# Reading a nanobody interface with arsenate reductase

Our target is arsenate reductase from Rhodobacterales, possibly just one domain of it: MNKNSILIYGLKNCDSCRKAMKALPDARLVDVRAEGVPEGVLASALATFGDALVNTRSTTWRELGVEQRGAAPLALLQQHPALMKRPLIAVDAQLFLGWSPAVQAELAAIGA

Our starting binder is a nanobody: EVQLVESGGGLVQAGGSLRLSCVASGITRGLTWAAWYRQPPGNERDWVATIRGDETYYADSVKGRFTVSRDNAKNTLYLQMNSLEPEDTATYYCWDAIREIWGQGTLVTVSS

This is the structural model for those sequences.
């Protein structure tokens, strides 16, 4: 079997992202401001996590107009990558959101 | 395949009320980020209301008169429309923001 491909979508200055990188030394950080998140990955993440994928406590969210907040979240996350909760961890095709103990246990269970 | 079917439209006198329904099929997680739009005769499709998780947002023209809600057990989105005005005459569309899928629309006609 081939080795798992592990991508961490996040930011270098994000504490949870740094913790994930330390715990997953084979993972590659994808800086979402610099590289964006591929549309297919965003669509899959939205299908998996729904509204939970979007950080509505951010200054960016609070500065959006009411109609903008009603727009498609795929378009919002493409234009404002910082609105995506971090880290979004991809192990092959399987997605995980955040760095909670539950996420850490799930990743350990699949050998990541 | 995800499908959205609106119902509840019809003819109503000004000042009256209607409740629109949007039933989603083929969805495993429900309508966690969804909206109502409307298209007045001969005009563009306009945003009406959005529900995202536990939050709701309304266009200024309907605020205080319309209420969007959701029943997760039935995978159904509702729009309660009160104090209807002739200007509310339109085809009303349900929209799943996550999957970017539209329903077929239901016609609401408000007579003076």
């Amino acid at each position: 079997m081939n080795k798992n491909s592990i991508l961490i979508y996040g930011l270098k200055n994000c504490d949870s992202c740094r913790k994930a990188m330390k715990a997953l030394p084979d993972a590659r950080l994808v800086d979402v401001r610099a590289e964006g998140v591929p549309e297919g990955v965003l669509a899959s993440a939205l299908a998996t996590f729904g509204d939970a994928l979007v950080n509505t406590r951010s200054t960016t969210w609070r500065e959006l107009g009411v109609e903008q907040r009603g727009a498609a979240p795929l378009a919002l996350l493409q234009q404002h990558p910082a609105l995506m909760k971090r880290p979004l961890i991809a192990v092959d095709a399987q997605l995980f959101l955040g760095w909670s103990p539950a996420v850490q246990a799930e990743l350990a269970a699949i050998g990541a | 395949e995800v499908q959205l079917v609106e119902s509840g439209g019809g003819l109503v006198q000004a000042g009256g009320s209607l409740r629109l329904s949007c039933v989603a099929s083929g969805i495993t997680r429900g309508l966690t980020w969804a909206a109502w739009y409307r298209q007045p005769p001969g005009n563009e499709r306009d945003w009406v209301a959005t529900i995202r998780g536990d939050e709701t947002y309304y266009a200024d023209s309907v605020k205080g008169r319309f209420t969007v809600s959701r029943d997760n057990a039935k995978n159904t989105l509702y729009l309660q429309m009160n104090s209807l005005e002739p200007e509310d005459t339109a085809t009303y569309y349900c929209w799943d923001a996550i999957r970017e899928i539209w329903g077929q629309g239901t016609l609401v006609t408000v007579s003076s």

The site runs from target L46 to L76, mostly on helices, with G50, V54, T56, A71 and A72 in loops. Numbering is sequential along each chain, rather than by an antibody scheme.

Every structure, gain and loss you will see is a computational estimate, with nothing measured. Each candidate makes swaps in the binder and is compared with the template, our best design so far.

## 1. R52K and E55Y

We begin in CDR2, where R52 rests against target T56 and W61, and E55 grazes T56. Predicted affinity after R52K and E55Y is reduced. No reliable pose emerges, and we cannot separate the two swaps.

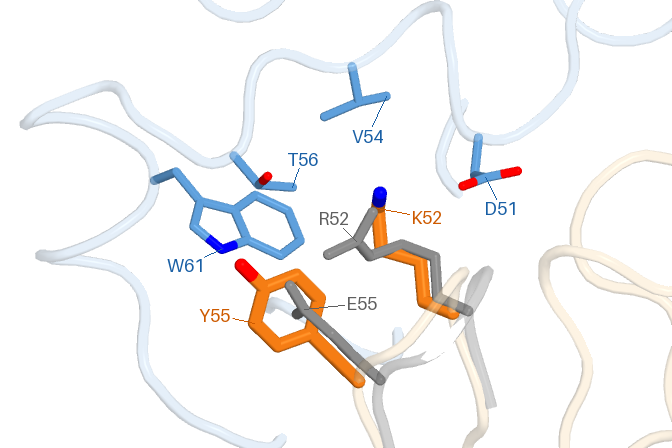
R52K and E55Y near target D51, V54, T56 and W61, with old side chains gray, new ones orange and target residues blue. The close-ups each come from a single predicted structure, whose polar contacts are dashed; some don't hold up in repeat predictions, and the text doesn't count them.

## 2. E55R

Now E55R alone reverses the charge at that light contact with target T56. My guess, from the modelling, is that it weakens binding. The pose is uncertain, and so faint a contact explains little.

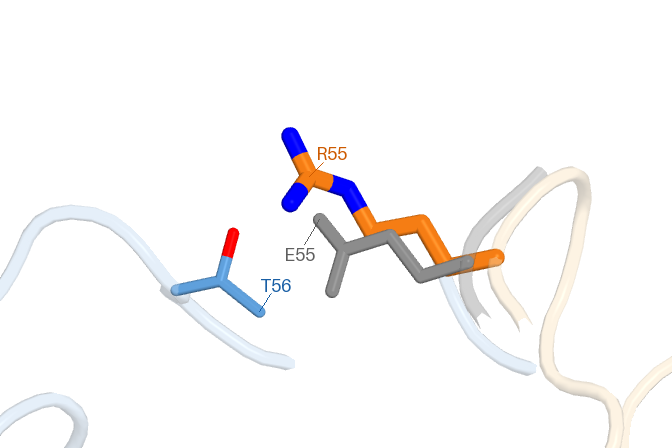
E55R beside target T56.

## 3. Y57F and E100M

Y57 in CDR2 lies against target V66 and R69, and E100 in CDR3 against target A72. With Y57F and E100M, predicted association is disfavored relative to the template. Without a dependable pose, either the missing hydroxyl or the missing charge could be responsible.

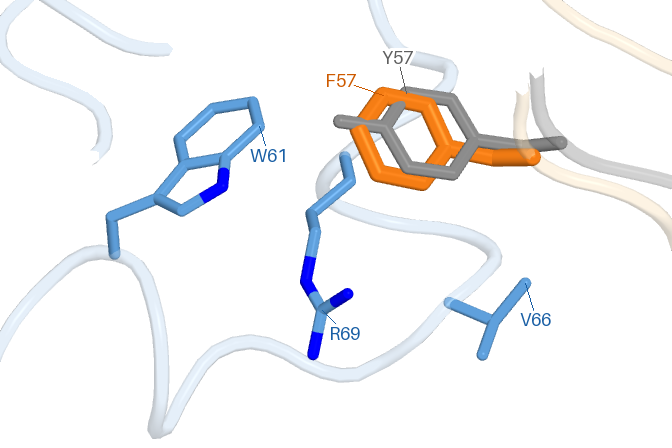
Y57F with target W61, V66 and R69.

## 4. R52Y

R52Y puts an aromatic ring where arginine meets target T56 and W61. Our model suggests that this hinders recognition. It cannot place the binder confidently; perhaps the ring is too bulky here.

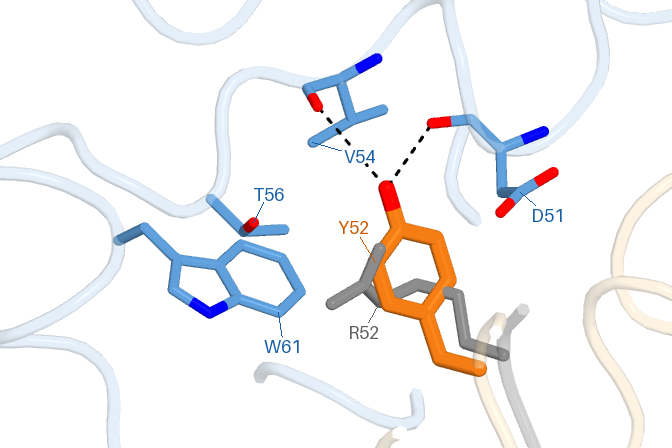
R52Y with target D51, V54, T56 and W61.

## 5. W33Y

W33 in CDR1 reaches across target D51, V54, W61, P73 and L76. With W33Y in place, the binder is predicted to underperform the template. The pose is unresolved, but I suspect a single ring cannot cover this largely hydrophobic patch as tryptophan does.

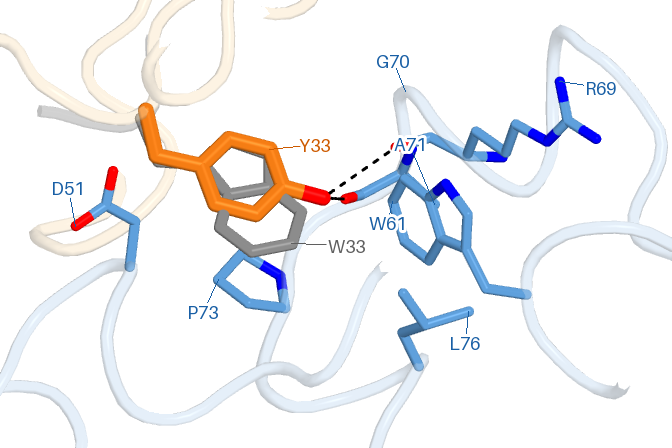
W33Y with target residues including D51, W61, P73 and L76.

## 6. E100G

E100G removes the side chain that leans on target A72. Computed affinity drops, and no clear pose remains. Glycine may give up that packing, loosen CDR3, or both.

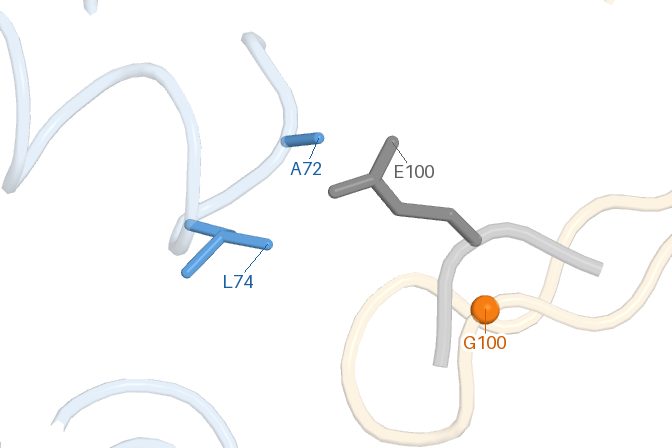
E100G near target A72 and L74.

## 7. A97N and I98L

In CDR3, A97 brushes target A72 and P73, while I98 sits against target L46 and G50. I expect A97N with I98L to weaken binding greatly. There is no trustworthy pose to inspect. A larger polar group or altered branching might spoil the fit.

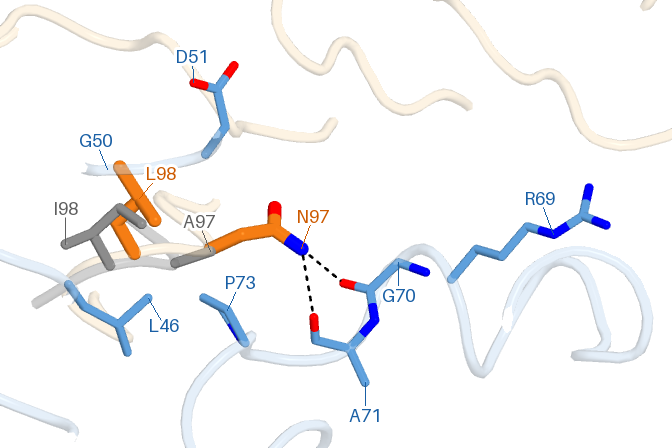
A97N and I98L with target residues including L46, G50 and P73.

## 8. T32A and R52F

T32 in CDR1 skims target G50 and D51, and R52 contacts target T56 and W61. With T32A and R52F, modelled association is less favorable than the template's. The placement is doubtful. The result echoes R52Y, although T32A may contribute.

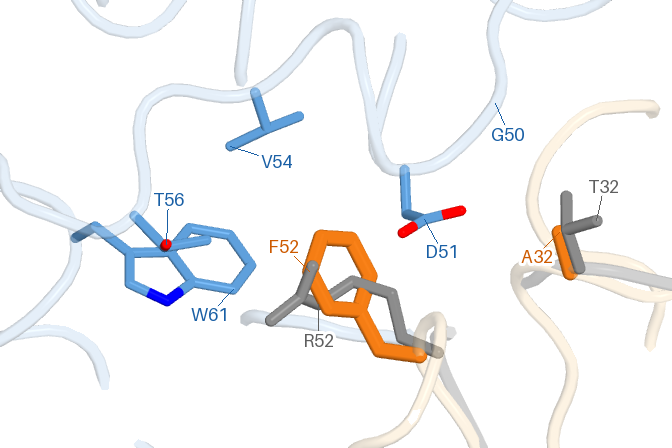
T32A and R52F with target G50, D51, T56 and W61.

## 9. R52S

R52S puts a short polar group in place of the arginine lying on target T56 and W61. Our model suggests that it enhances recognition, so this becomes the template.

Serine itself only grazes target D51. Elsewhere, binder Y57 gains a hydrogen bond to target W61, while binder R29 loses its hydrogen bond to the backbone of target T48. My inference is that removing a bulky side chain lets Y57 settle against W61.

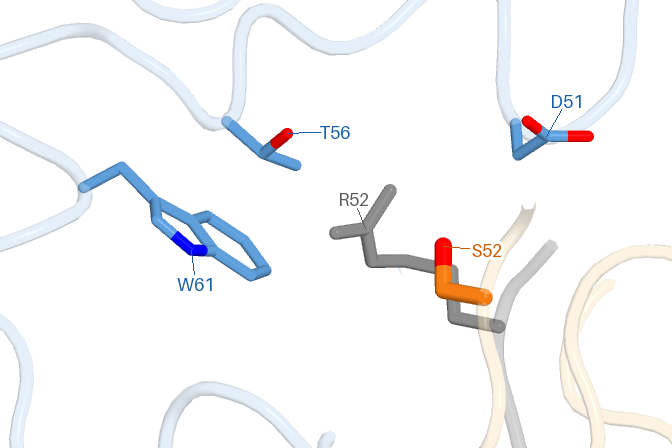
R52S with target D51, T56 and W61.

## 10. R29F and A97S

R29 in CDR1 now has no steady partner, and A97 lightly touches target A72 and P73. With R29F and A97S, the binder is predicted to fall far short of the template. No convincing pose appears, and this pair alone cannot tell us which swap matters.

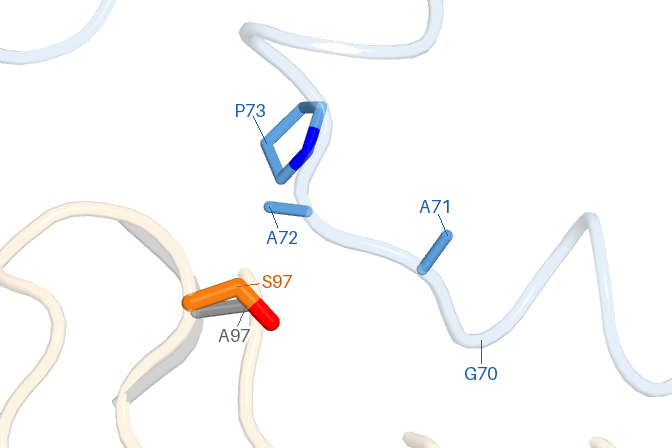
A97S, overlaid on the template's pose, with target G70, A71, A72 and P73.

## 11. Y57F and E100R

Y57 now hydrogen-bonds to target W61 and lies against it and R69, while E100 meets target A72. Predicted affinity after Y57F and E100R is sharply reduced, with the pose uncertain. Phenylalanine cannot make that hydrogen bond, though the charge reversal could also be costly.

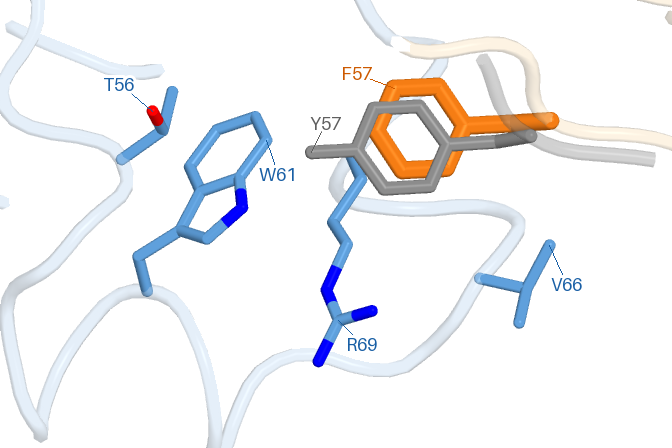
Y57F with target T56, W61, V66 and R69.

## 12. W33Y and E100G

In this template, W33 covers target D51, V54, W61 and P73, and E100 rests on target A72. My guess from the calculation is that W33Y with E100G weakens binding severely. We get no reliable pose. Each swap already fared poorly alone, so both may contribute.

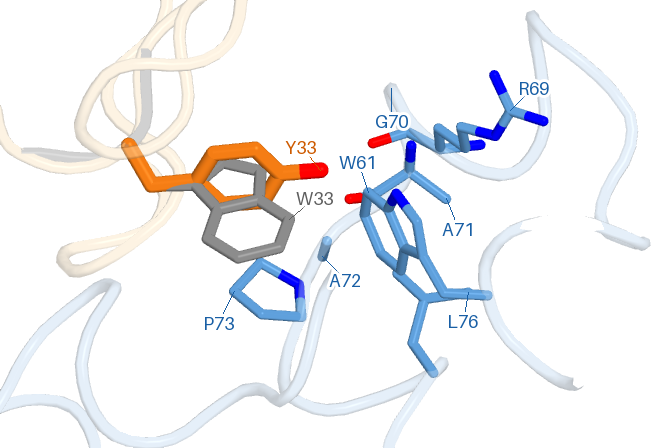
W33Y, overlaid on the template's pose, with target residues including W61, P73 and L76.

## 13. T32V and A97F

T32 just reaches target G50 and D51, as A97 does target A72 and P73. For the binder carrying T32V and A97F, predicted association is strongly disfavored. The pose is unsettled; phenylalanine may crowd the site, but valine's part is unknown.

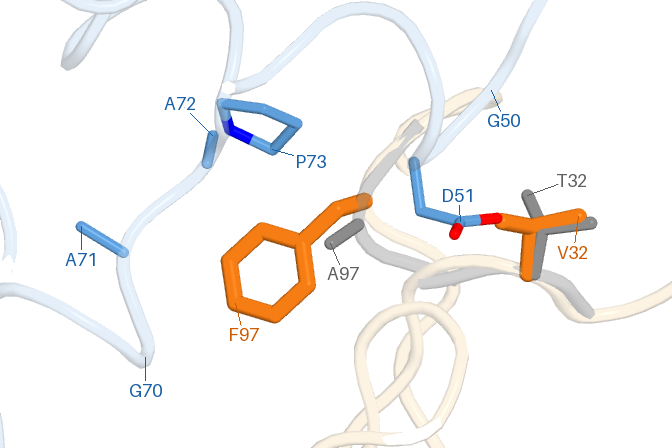
T32V and A97F, overlaid on the template's pose, with target G50, D51, A72 and P73.

## 14. W33Y

We return to W33Y alone, now alongside S52, replacing the ring system that spans target D51, V54, W61 and P73. Our model suggests that it greatly hinders recognition. Although the pose is unclear, losses in two templates argue that tryptophan's broad surface matters.

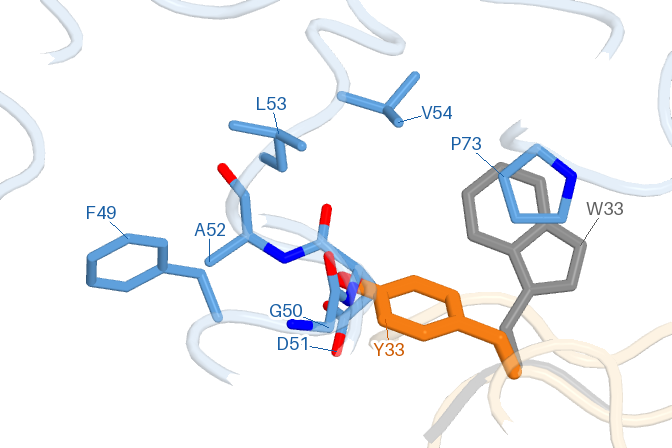
W33Y, overlaid on the template's pose, with target residues including D51, V54 and P73.

## 15. A97S

A97S adds one hydroxyl to the methyl group brushing target A72 and P73. With it, the binder is predicted to underperform the template by a wide margin, and cannot be placed reliably.

Notice that this swap could account for candidate 10 without R29F. I infer a snug, nonpolar spot, which would also fit the results with asparagine and phenylalanine.

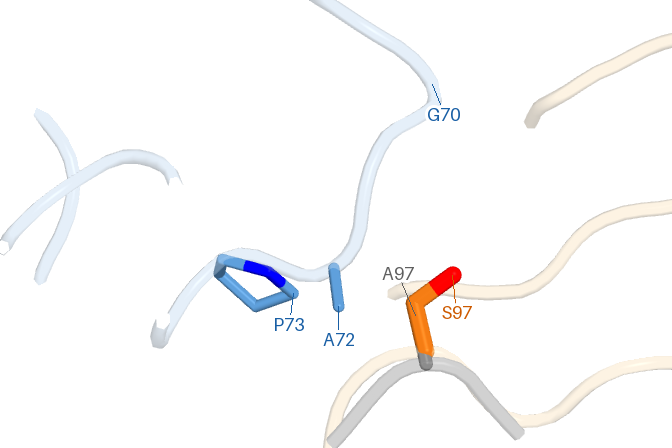
A97S with target G70, A72 and P73.

## 16. T32N and W33I

T32 skims target G50 and D51, next to W33 on target D51, V54, W61 and P73. Computed affinity after T32N and W33I falls steeply. No firm pose emerges. Losing tryptophan is my main suspect, though the swaps come together.

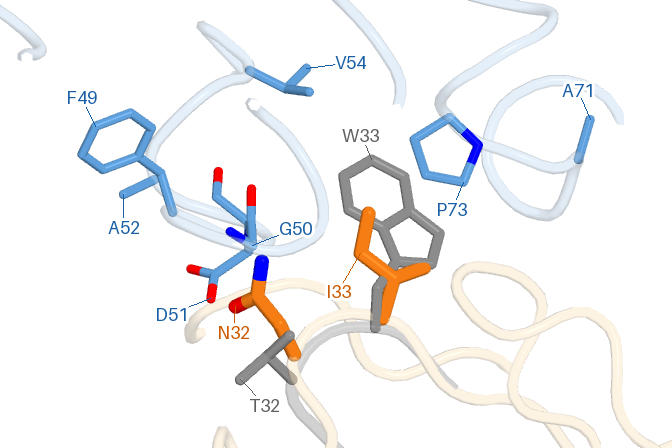
T32N and W33I, overlaid on the template's pose, with target residues including G50, D51, V54 and P73.

## 17. L31I and T32N

L31 in CDR1 has no stable target contact, and T32 only grazes target G50 and D51. I expect L31I with T32N to weaken binding. The pose is in doubt, and these sparse contacts offer no explanation.

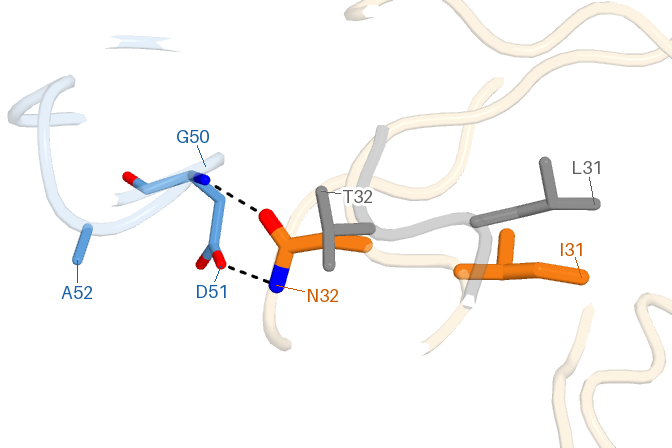
L31I and T32N near target G50, D51 and A52.

## 18. R29F and S52I

R29 lacks a steady partner, and S52 just reaches target D51. With R29F and S52I, predicted association is strongly favored over the template, and we carry both forward.

F29 lies against target A47, and I52 against target W61. Both add hydrophobic contact, and isoleucine may be compact enough to leave binder Y57 its room. Neither swap is tried alone, so the credit stays with the pair.

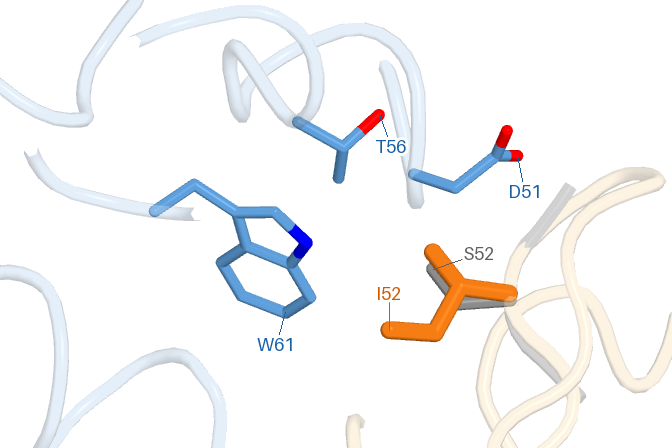
S52I with target D51, T56 and W61.

## 19. Y57H and Y58P

Y57 hydrogen-bonds to target W61 and rests on it and R69, while neighboring Y58 brushes target V66. Our model suggests that Y57H with Y58P greatly hinders recognition.

H57 keeps R69 but loses both interactions with W61. P58 still brushes V66, and binder framework residue W47 loses its contact with R69. Histidine may be too short to reach W61, and proline may distort the backbone.

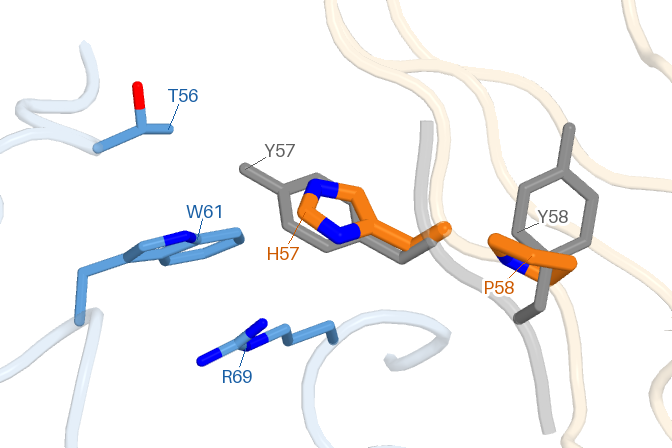
Y57H and Y58P with target T56, W61 and R69.

## What this target wants

Our best design is candidate 18, which differs from the start by R29F and R52I: EVQLVESGGGLVQAGGSLRLSCVASGITFGLTWAAWYRQPPGNERDWVATIIGDETYYADSVKGRFTVSRDNAKNTLYLQMNSLEPEDTATYYCWDAIREIWGQGTLVTVSS

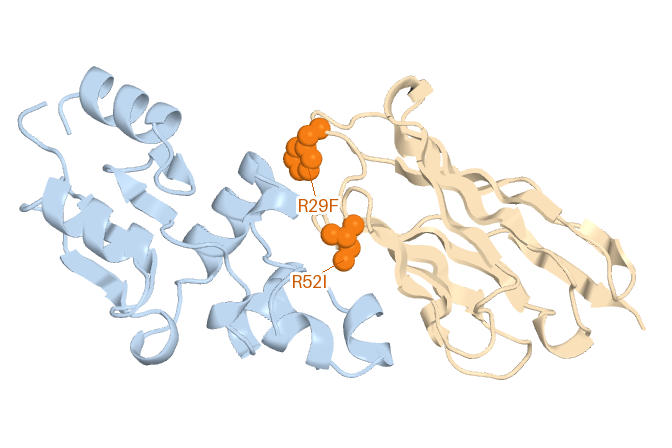
The final complex, with the target pale blue, the binder pale orange and the changed side chains as orange spheres.

It is predicted to bind far better than the start, although the modelled interface is only moderately confident.

The predictions favor a broad tryptophan at binder position 33, covering target D51, V54, W61, P73 and L76. Around target W61, they favor a tyrosine at 57 for packing and hydrogen bonding, and a compact side chain at 52. Isoleucine there does best, paired with phenylalanine at 29 against target A47.

In CDR3, they favor keeping the small, nonpolar A97, along with I98 against target L46 and G50, and E100 against target A72. Binder T32 rests on target D51.

Several positions that we never vary complete the interface. Binder Y37 and T50 hydrogen-bond to the backbones of target G70 and R69, respectively. Binder W47 covers target V66, R69 and G70, and binder W95 covers target A71 and A72.

Single swaps argue against tyrosine at 33, arginine or tyrosine at 52, arginine at 55, serine at 97 and glycine at 100. The evidence for keeping T32, Y57 and I98 is softer, because they change only in pairs. Overall, the predictions favor well-fitted hydrophobic contact, with room left for binder Y57 to reach target W61.